Interviewer: How does a helical minibinder grip a site made of loops, where positively charged arginines sit close to greasy valine and leucine side chains? That is the problem posed by the oxoglutarate dehydrogenase inhibitor of Actinomycetota.

The target sequence is: MSDNSAASDVQVETTSVFRADLLKEMESGANATPATGSDVTPPSGSGMLVVKRGPNAGARFLLDRETITAGRHPESDIFLDDVTVSRRHAEFRLQDGSFEVVDVGSLNGTYVNREPRNSEVLSSGDEVQIGKFRLVFIEGSKS

The starting binder, 81 residues long, is: SLLAIAAQLPGGKGEIFYSRLMALFEKYKDEDEDEFLYQINDLYDDILEEFGLSPRERRLLRAMFQRMQEIFFEYRRRRNQ

A model of the two together, with the target as the first chain:
């Protein structure tokens, strides 16, 4: 019962809603849902971002590669369609088993736990703000 | 302070960026807030792609654009729009 606290956070959303979002995102080729089929926890070695507030609240983005781009550009891995987001805003980088968010020249900056950062190593539960998007980072279980 | 920042940019870039920012402000200052924010972010990204800016020049550009956002919000606050 004392597995990861990310599962507790996601329990606010029903399993059926989560799976419907997963199917929709898979058909669109979107990066908004976990690839592993886990309802609430990303696989070991990967991470997840959950949109906390906004029109896309509850959307999930799997962090499963060494570099995942975030921005308003349609080709971004994490497409954040808001006027306050730069086309190339931030990257999430996997380095030495830890995820790091890196601001890549955004106009409005990238915030981690309400503080502006050029870069920051993320811990599970950290809140990342990119423009008006507030995202919660959830780390996969370590083996 | 916008002009002061622009003056630090070499090669006429300050004049170009200042002119583009002022044109954008005059065109969009009375539009919806989201439209202005979209346009200023879009212009910022366009300049980064069009010009090969040094790290110092990028910091100056960002400072110019952040200052313009402040000017916009002060303008809207005074006009109640």
């Amino acid at each position: 019962m004392s597995d990861n606290s990310a599962a507790s956070d996601v329990q606010v959303e029903t399993t059926s809603v989560f799976r419907a979002d997963l199917l929709k995102e898979m058909e669109s080729g979107a990066n908004a849902t976990p690839a592993t089929g886990s309802d609430v926890t990303p696989p070991s070695g990967s991470g997840m971002l959950v949109v906390k507030r906004g029109p896309n609240a509850g959307a999930r983005f799997l962090l499963d590669r060494e570099t995942i781009t975030a921005g308003r550009h349609p080709e971004s891995d994490i497409f954040l369609d808001d006027v306050t987001v730069s086309r190339r805003h931030a990257e999430f980088r996997l380095q030495d088993g830890s995820f790091e968010v890196v601001d890549v020249g955004s106009l409005n900056g990238t915030y981690v736990n309400r503080e502006p950062r050029n870069s920051e190593v993320l811990s599970s539960g950290d809140e990342v703000q990119i423009g008006k998007f507030r995202l919660v980072f959830i780390e996969g279980s370590k083996s | 302070s916008l002009l002061a920042i622009a003056a630090q940019l070499p090669g006429g870039k300050g004049e170009i960026f200042y002119s583009r920012l002022m044109a954008l402000f005059e065109k969009y200052k009375d539009e919806d807030e989201d439209e202005f924010l979209y346009q200023i972010n879009d212009l910022y990204d366009d300049i980064l792609e069009e010009f090969g800016l040094s790290p110092r020049e990028r910091r100056l550009l960002r400072a110019m654009f952040q200052r313009m956002q402040e000017i916009f919000f002060e303008y809207r606050r005074r006009r109640n729009q």

Designer: All structures and outcomes here are computed predictions, untested by experiment. At the start, the binder's third helix faces target Arg72, Val83 and Arg87, while its fourth meets target Ser106 and Leu107. Each round alters the incumbent, the best design so far, and mutations carry forward only if the variant displaces it.

Interviewer: What happens with R62K?

Designer: Binder Arg62, on helix 4, hydrogen-bonds to the backbone of target Ser106 and Leu107. Predicted affinity hardly moves, so arginine stays. In a shifted pose, the lysine rests against target Leu107, which may make up for the lost bonds.

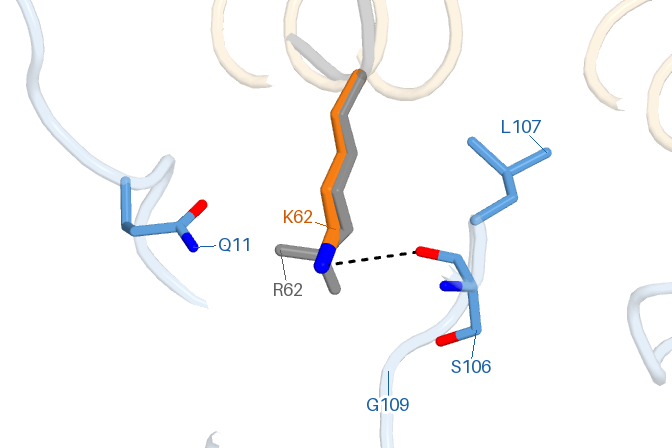
R62K is shown near target Ser106 and Leu107, with the old binder laid onto the new pose, the old side chain gray, the new one orange and target residues blue. Each close-up shows one of several predicted models, with close polar atoms joined by dashes; the discussion ignores those that don't recur across predictions.

Interviewer: And D45K together with F65K?

Designer: On helix 3, binder Asp45 forms a salt bridge with target Arg72 and a hydrogen bond to the backbone of target Arg87. On helix 4, Phe65 lies against target Leu107. Predicted affinity falls steeply, and no reliable binding pose emerges. One lysine probably repels the arginines while the other puts charge on a greasy patch, but their effects cannot be separated.

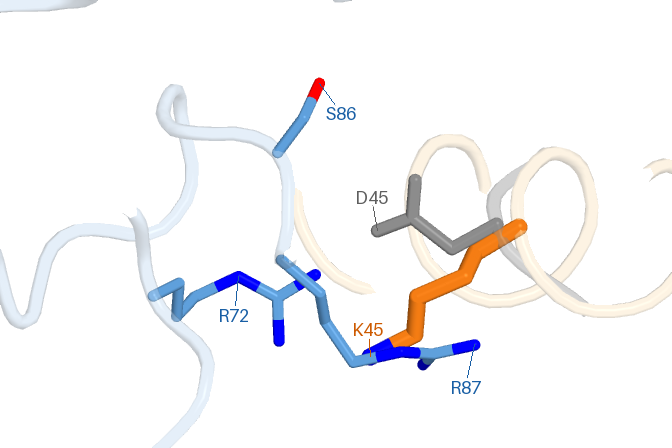
D45K is shown with target Arg72, Ser86 and Arg87, the variant laid onto the earlier pose.

Interviewer: What about Y38L?

Designer: Binder Tyr38, on helix 3, leans on target Arg72 and Val83. The variant comes out far ahead in the prediction and becomes the incumbent. Leucine keeps the contact with target Val83, the pose shifts, and binder Phe73 reaches target Phe18. A smaller nonpolar side chain may let the helix settle better against these loops.

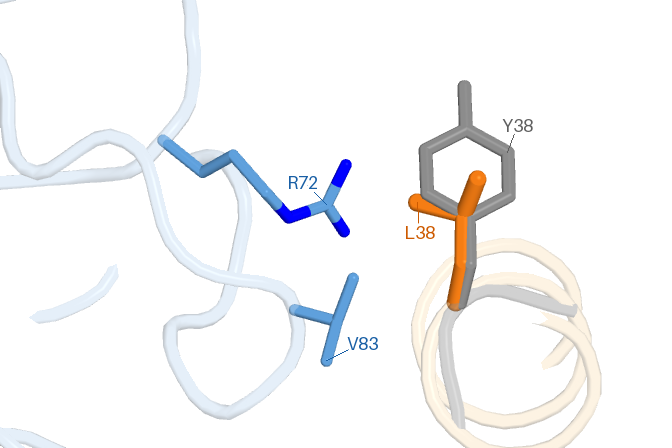
Y38L appears beside target Arg72 and Val83, with the old binder overlaid on the new pose.

Interviewer: How does Q8L fare?

Designer: Binder Gln8, on helix 1, has no lasting contact with the target. Predicted affinity is about level, and the incumbent stands. Leucine makes no steady contact either. As the pose shifts, binder Glu49 gains a salt bridge to target Arg88, while binder Asp45, Phe65 and Gln69 lose contacts, changes that may offset one another.

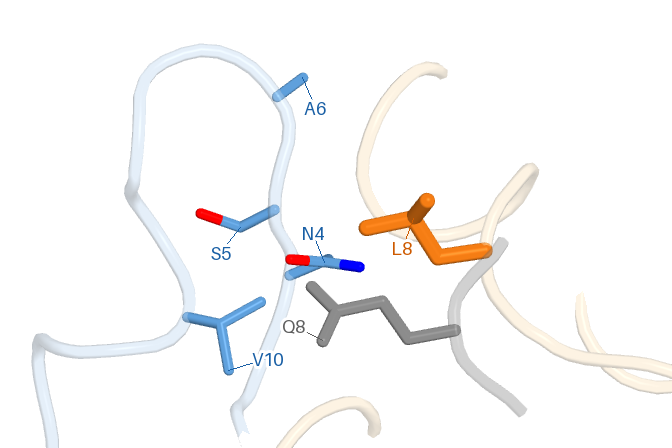
Q8L is drawn with target Asn4, Ser5, Ala6 and Val10.

Interviewer: What comes of pairing A4F with D42E?

Designer: Binder Ala4, on helix 1, has no steady target partner, whereas Asp42, on helix 3, bridges to target Arg72 and Arg87. The pair comes out behind in the prediction. Phe4 finds no partner, Glu42 keeps those salt bridges, and binder Glu49 adds one to target Arg88. The contacts don't explain the decline, and either mutation could be responsible.

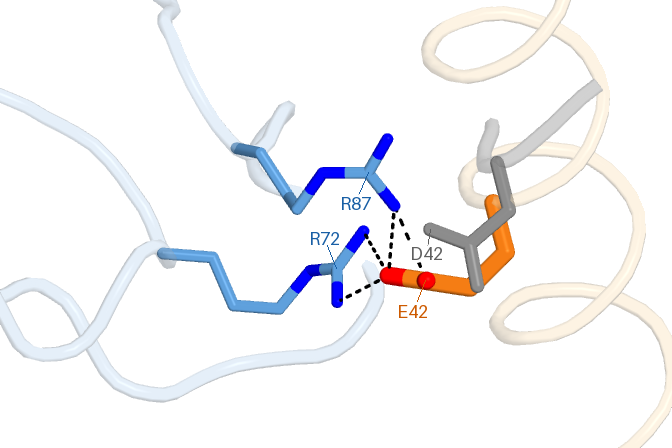
D42E is shown alongside target Arg72 and Arg87.

Interviewer: And the round with E49I and Q69F?

Designer: Binder Glu49, on helix 3, pairs with target Arg87, and Gln69, on helix 4, hydrogen-bonds to target Asn108. There is a large fall in predicted affinity. The binder can no longer be placed with confidence. Neither new side chain can supply those polar interactions, a plausible cause, though each mutation's share is unknown.

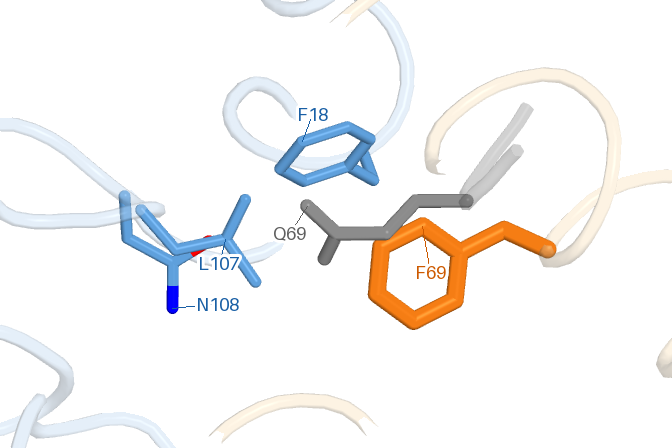
Q69F appears with target Phe18, Leu107 and Asn108.

Interviewer: What does E70W do?

Designer: Binder Glu70, on helix 4, touches target Thr14. Predicted affinity rises, making this the new incumbent. Yet the tryptophan has no consistent target contact. In the shifted pose, binder Tyr44 gains a hydrogen bond to the backbone of target Gly105, while binder Asn41 loses its bond to target Ser86 and binder Phe73 leaves target Phe18. The benefit may be indirect, as the contacts give no clear reason.

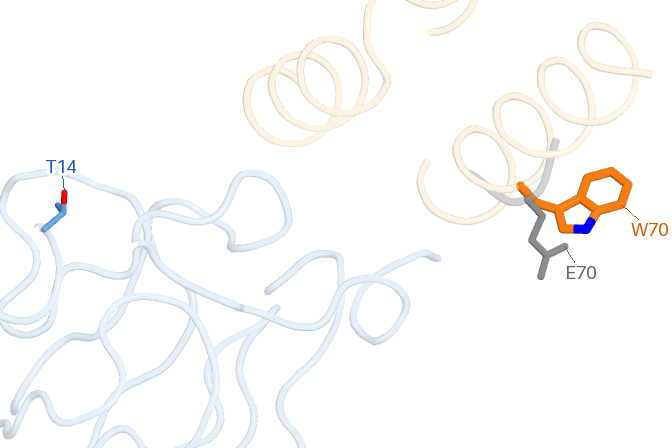
E70W is drawn with target Thr14.

Interviewer: How about L37Y with D45A?

Designer: Binder Leu37, on helix 3, sits against target Val83, and binder Asp45 engages target Arg72 and Arg87. This variant comes out behind in the prediction. The pose shifts, with Tyr37 still against target Val83 and binder Asn41 regaining target Ser86, but Ala45 merely touches target Arg87. Losing the acid's salt bridge and backbone bond could explain the result, although the bulkier tyrosine may contribute.

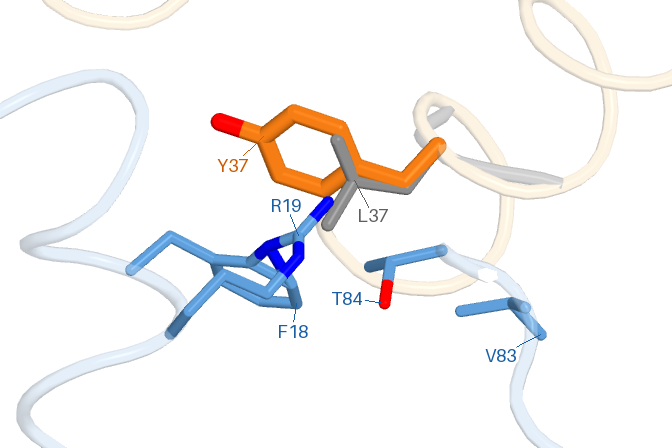
L37Y is shown near target Phe18, Arg19, Val83 and Thr84, with the old binder laid onto the new pose.

Interviewer: What follows from L38D and N41Q?

Designer: In the incumbent, Leu38 contacts target Arg72 and Val83. A helical turn away, binder Asn41 hydrogen-bonds to the backbone of target Val83 and touches target Thr84. Predicted affinity falls sharply, with no dependable pose. Aspartate may be ill suited beside valine, and glutamine may be too long for the backbone bond, but this round isolates neither.

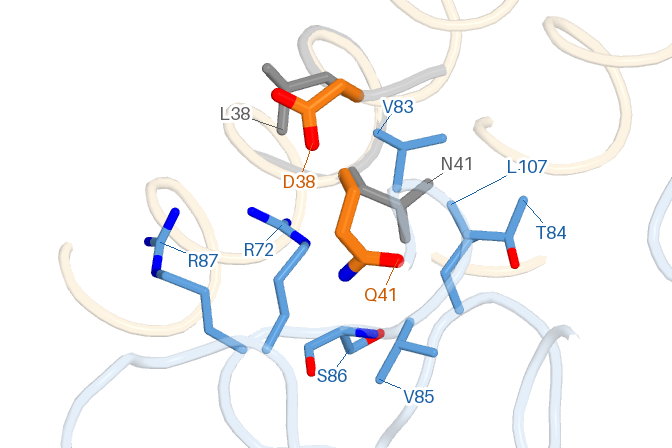
N41Q and L38D appear near target Arg72, Val83, Thr84 and Ser86, with the variant placed on the earlier pose.

Interviewer: And N41Y combined with Y44L?

Designer: Binder Asn41 has those same contacts, while Tyr44, also on helix 3, bonds to the backbone of target Gly105 and lies against target Ser106 and Leu107. The prediction puts this pair far behind. It yields no trustworthy arrangement to inspect. A ring at position 41 might crowd the loop, or leucine might fill the space at 44 poorly.

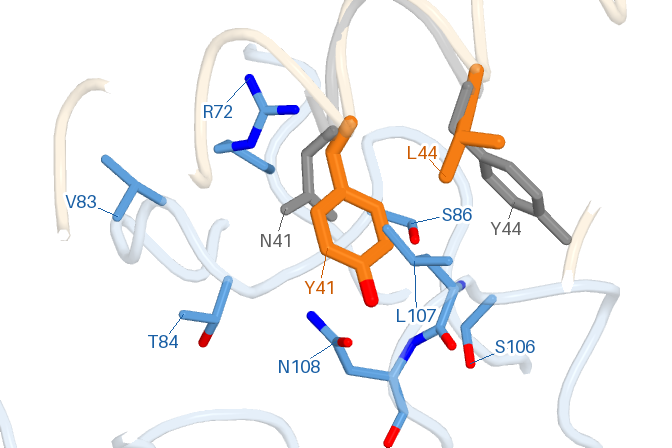
N41Y and Y44L are drawn on the earlier pose with target Val83, Thr84, Ser106 and Leu107.

Interviewer: What happens with F65V?

Designer: Binder Phe65 presses against target Leu107. Predicted affinity falls a long way. Valine still touches that leucine, but the pose shifts. Although binder Asn41 gains a backbone bond to target Val85, binder Gln69 loses target Leu107 and Asn108, and binder Asp34 loses target Val83. The large ring probably sets a spacing that the neighbouring contacts depend on.

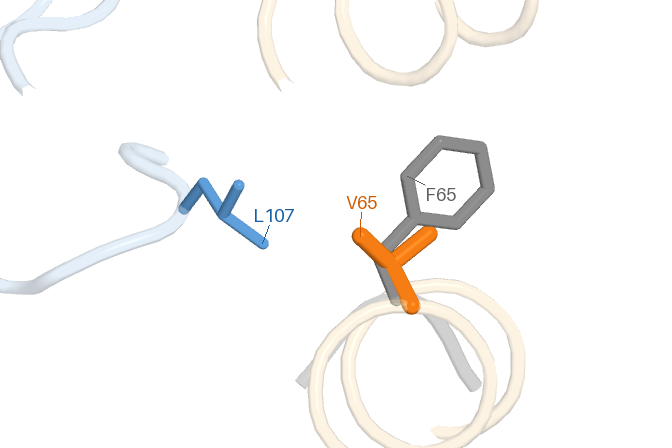
F65V is shown beside target Leu107.

Interviewer: Where does D46L land?

Designer: Binder Asp46, on helix 3, makes a salt bridge with target Arg87. The mutation comes out far behind in the prediction. Leucine has no stable contact, and in the shifted pose binder Asp42 also loses its bridge to that arginine, though binder Phe73 regains target Phe18. This suggests that the acids hold the arginine as a group.

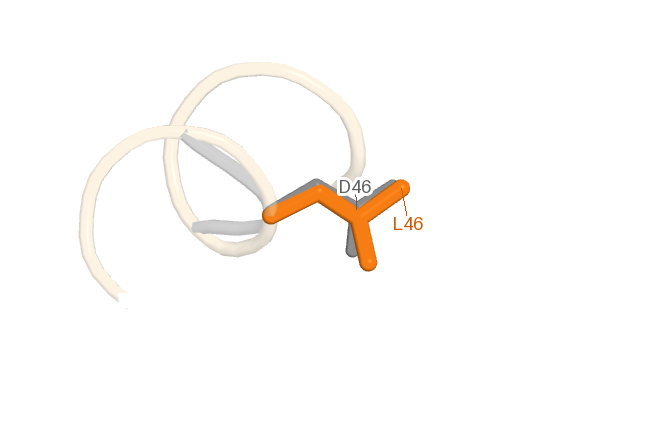
D46L is shown with the old binder laid onto the new pose and no target residue near enough to draw.

Interviewer: What about F73Y?

Designer: In this incumbent, Phe73 on helix 4 has no persistent target contact. Predicted affinity is essentially unchanged, so phenylalanine remains. The tyrosine meets target Phe18 as the pose shifts, but that contact apparently adds little.

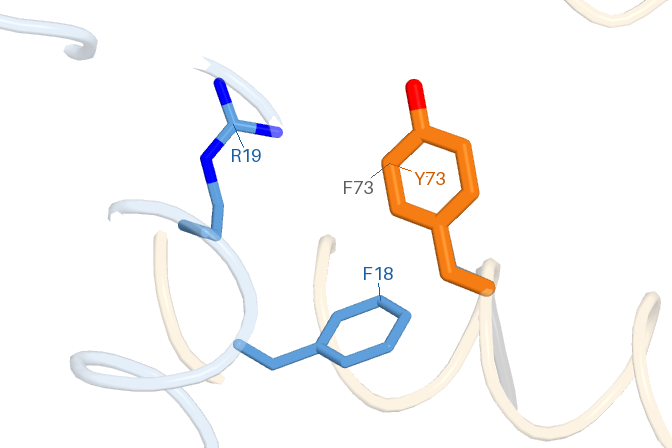
F73Y appears with target Phe18 and Arg19, the old binder overlaid on the new pose.

Interviewer: How do Y44H and W70A do together?

Designer: Binder Tyr44 contacts target Gly105, Ser106 and Leu107, while binder Trp70 has no steady partner. The pair comes out ahead in the prediction, and both mutations carry forward. His44 rests on target Leu107, Ala70 makes no lasting contact, and binder Asn41 gains hydrogen bonds to target Ser86 and the backbone of target Val85. The smaller ring may let Asn41 settle into the loop in the shifted pose, but neither mutation can take the credit alone.

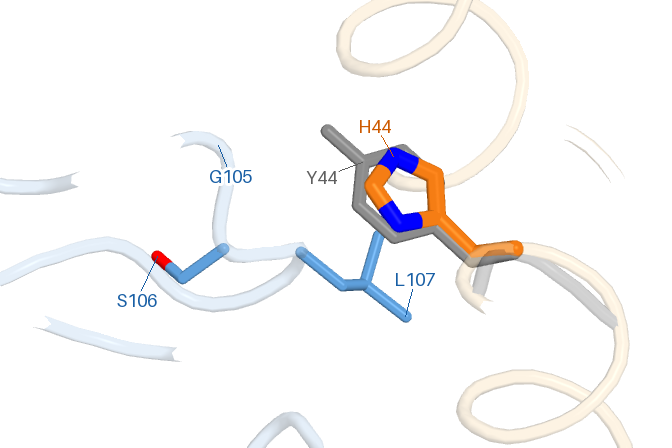
Y44H is drawn with target Gly105, Ser106 and Leu107, the old binder laid onto the new pose.

Interviewer: And A63S?

Designer: Binder Ala63, on helix 4, makes no regular contact with the target. The prediction is roughly a tie, and alanine stays. The pose shifts, but serine finds no partner either, which probably explains the indifference.

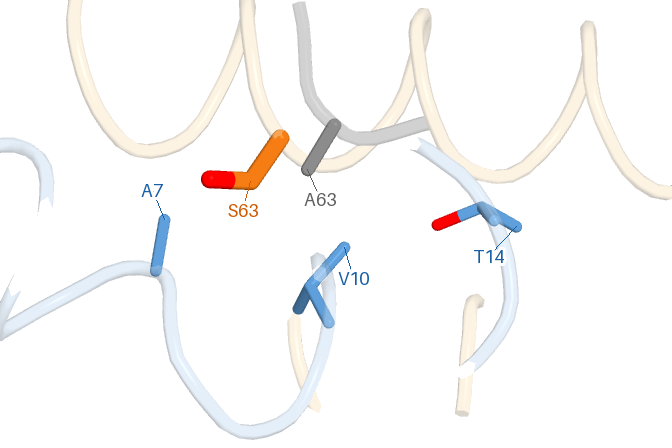
A63S is shown with target Ala7, Val10 and Thr14.

Interviewer: What comes of H44V with F73R?

Designer: Binder His44 lies against target Leu107, and binder Phe73 lacks a steady contact. Predicted affinity falls heavily, leaving the binder's placement uncertain. Valine is short and a poor helix former, and the added positive charge might also interfere, so the cause remains open.

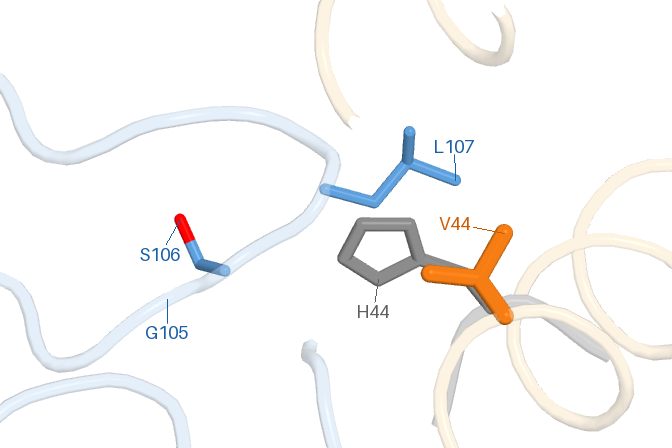
H44V appears near target Gly105, Ser106 and Leu107, with the variant set on the earlier pose.

Interviewer: What does R67K do?

Designer: Binder Arg67, on helix 4, has no stable partner on the target. Predicted affinity holds about steady, and the incumbent is kept. In a shifted pose, lysine forms a salt bridge with target Glu13, perhaps too exposed to water to count for much.

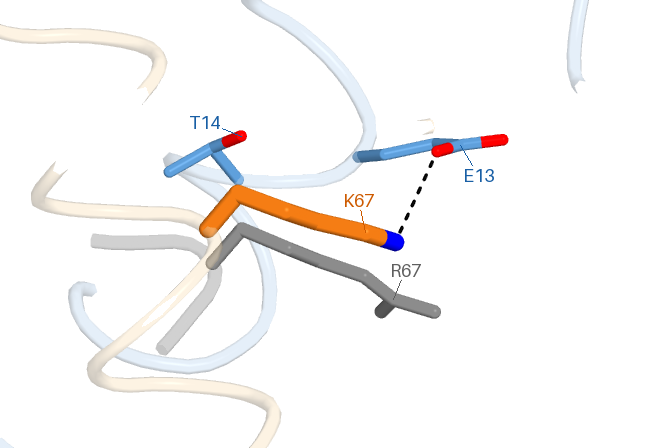
R67K is drawn beside target Glu13 and Thr14.

Interviewer: How about L38Y with D45E?

Designer: Binder Leu38 touches target Val83. Binder Asp45 now bridges to target Arg72 and Arg87, bonds to the latter's backbone and touches target Ser86. The variant comes out far behind in the prediction. The pose shifts, and Tyr38 meets target Arg72 and Val83. Glu45 keeps target Arg87 and adds a backbone bond to target Arg88, but loses the bridge to target Arg72. Tyrosine trails leucine in the earlier single comparison, so it probably contributes, which leaves the cost of the longer acid unclear.

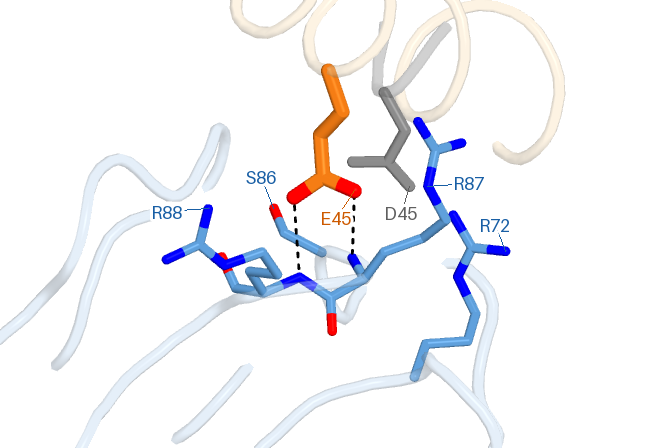
D45E is shown with target Arg72, Ser86, Arg87 and Arg88.

Interviewer: Which design is best overall?

Designer: The one that differs from the start by Y38L, Y44H and E70A. It comes out far ahead of the start in the prediction, with a confidently modelled interface.

Its sequence is: SLLAIAAQLPGGKGEIFYSRLMALFEKYKDEDEDEFLLQINDLHDDILEEFGLSPRERRLLRAMFQRMQAIFFEYRRRRNQ

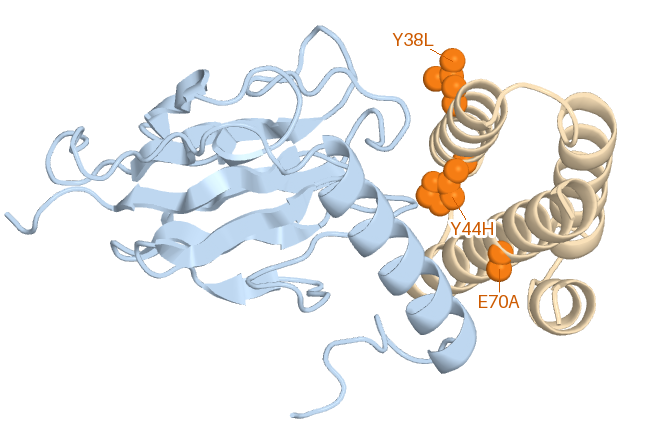
The whole final complex is shown with the target pale blue, the binder pale orange and the side chains that differ from the start as orange spheres.

Interviewer: So what does this target want from a binder?

Designer: The predictions favor an acidic stripe along binder helix 3, made of Asp42, Asp45, Asp46 and Glu49, facing target Arg72 and Arg87. Every variant that alters one of these acids falls behind, even when the charge is kept, though only Asp46 is changed alone.

Beside that stripe, they favor leucines at binder positions 37 and 38 against target Val83, and the short amide of binder Asn41 bonding into the same loop. Around target Leu107, they favor rings, with binder Phe65 and, on less direct evidence, His44. The binder's polar Arg62, Gln66 and Gln69 add hydrogen bonds along that loop, and lysine serves about equally at 62.

The clearest things to avoid in the binder are tyrosine in place of Leu38, a small side chain like valine at 65, and a greasy one in place of Asp46. Paired mutations also caution against enlarging Asn41, making position 44 aliphatic, or putting charge at 38 or 65. The single swaps at 8, 63, 67 and 73 barely move predicted affinity, so an extra contact at the edge seems to matter less than the fit of charge and shape at the centre.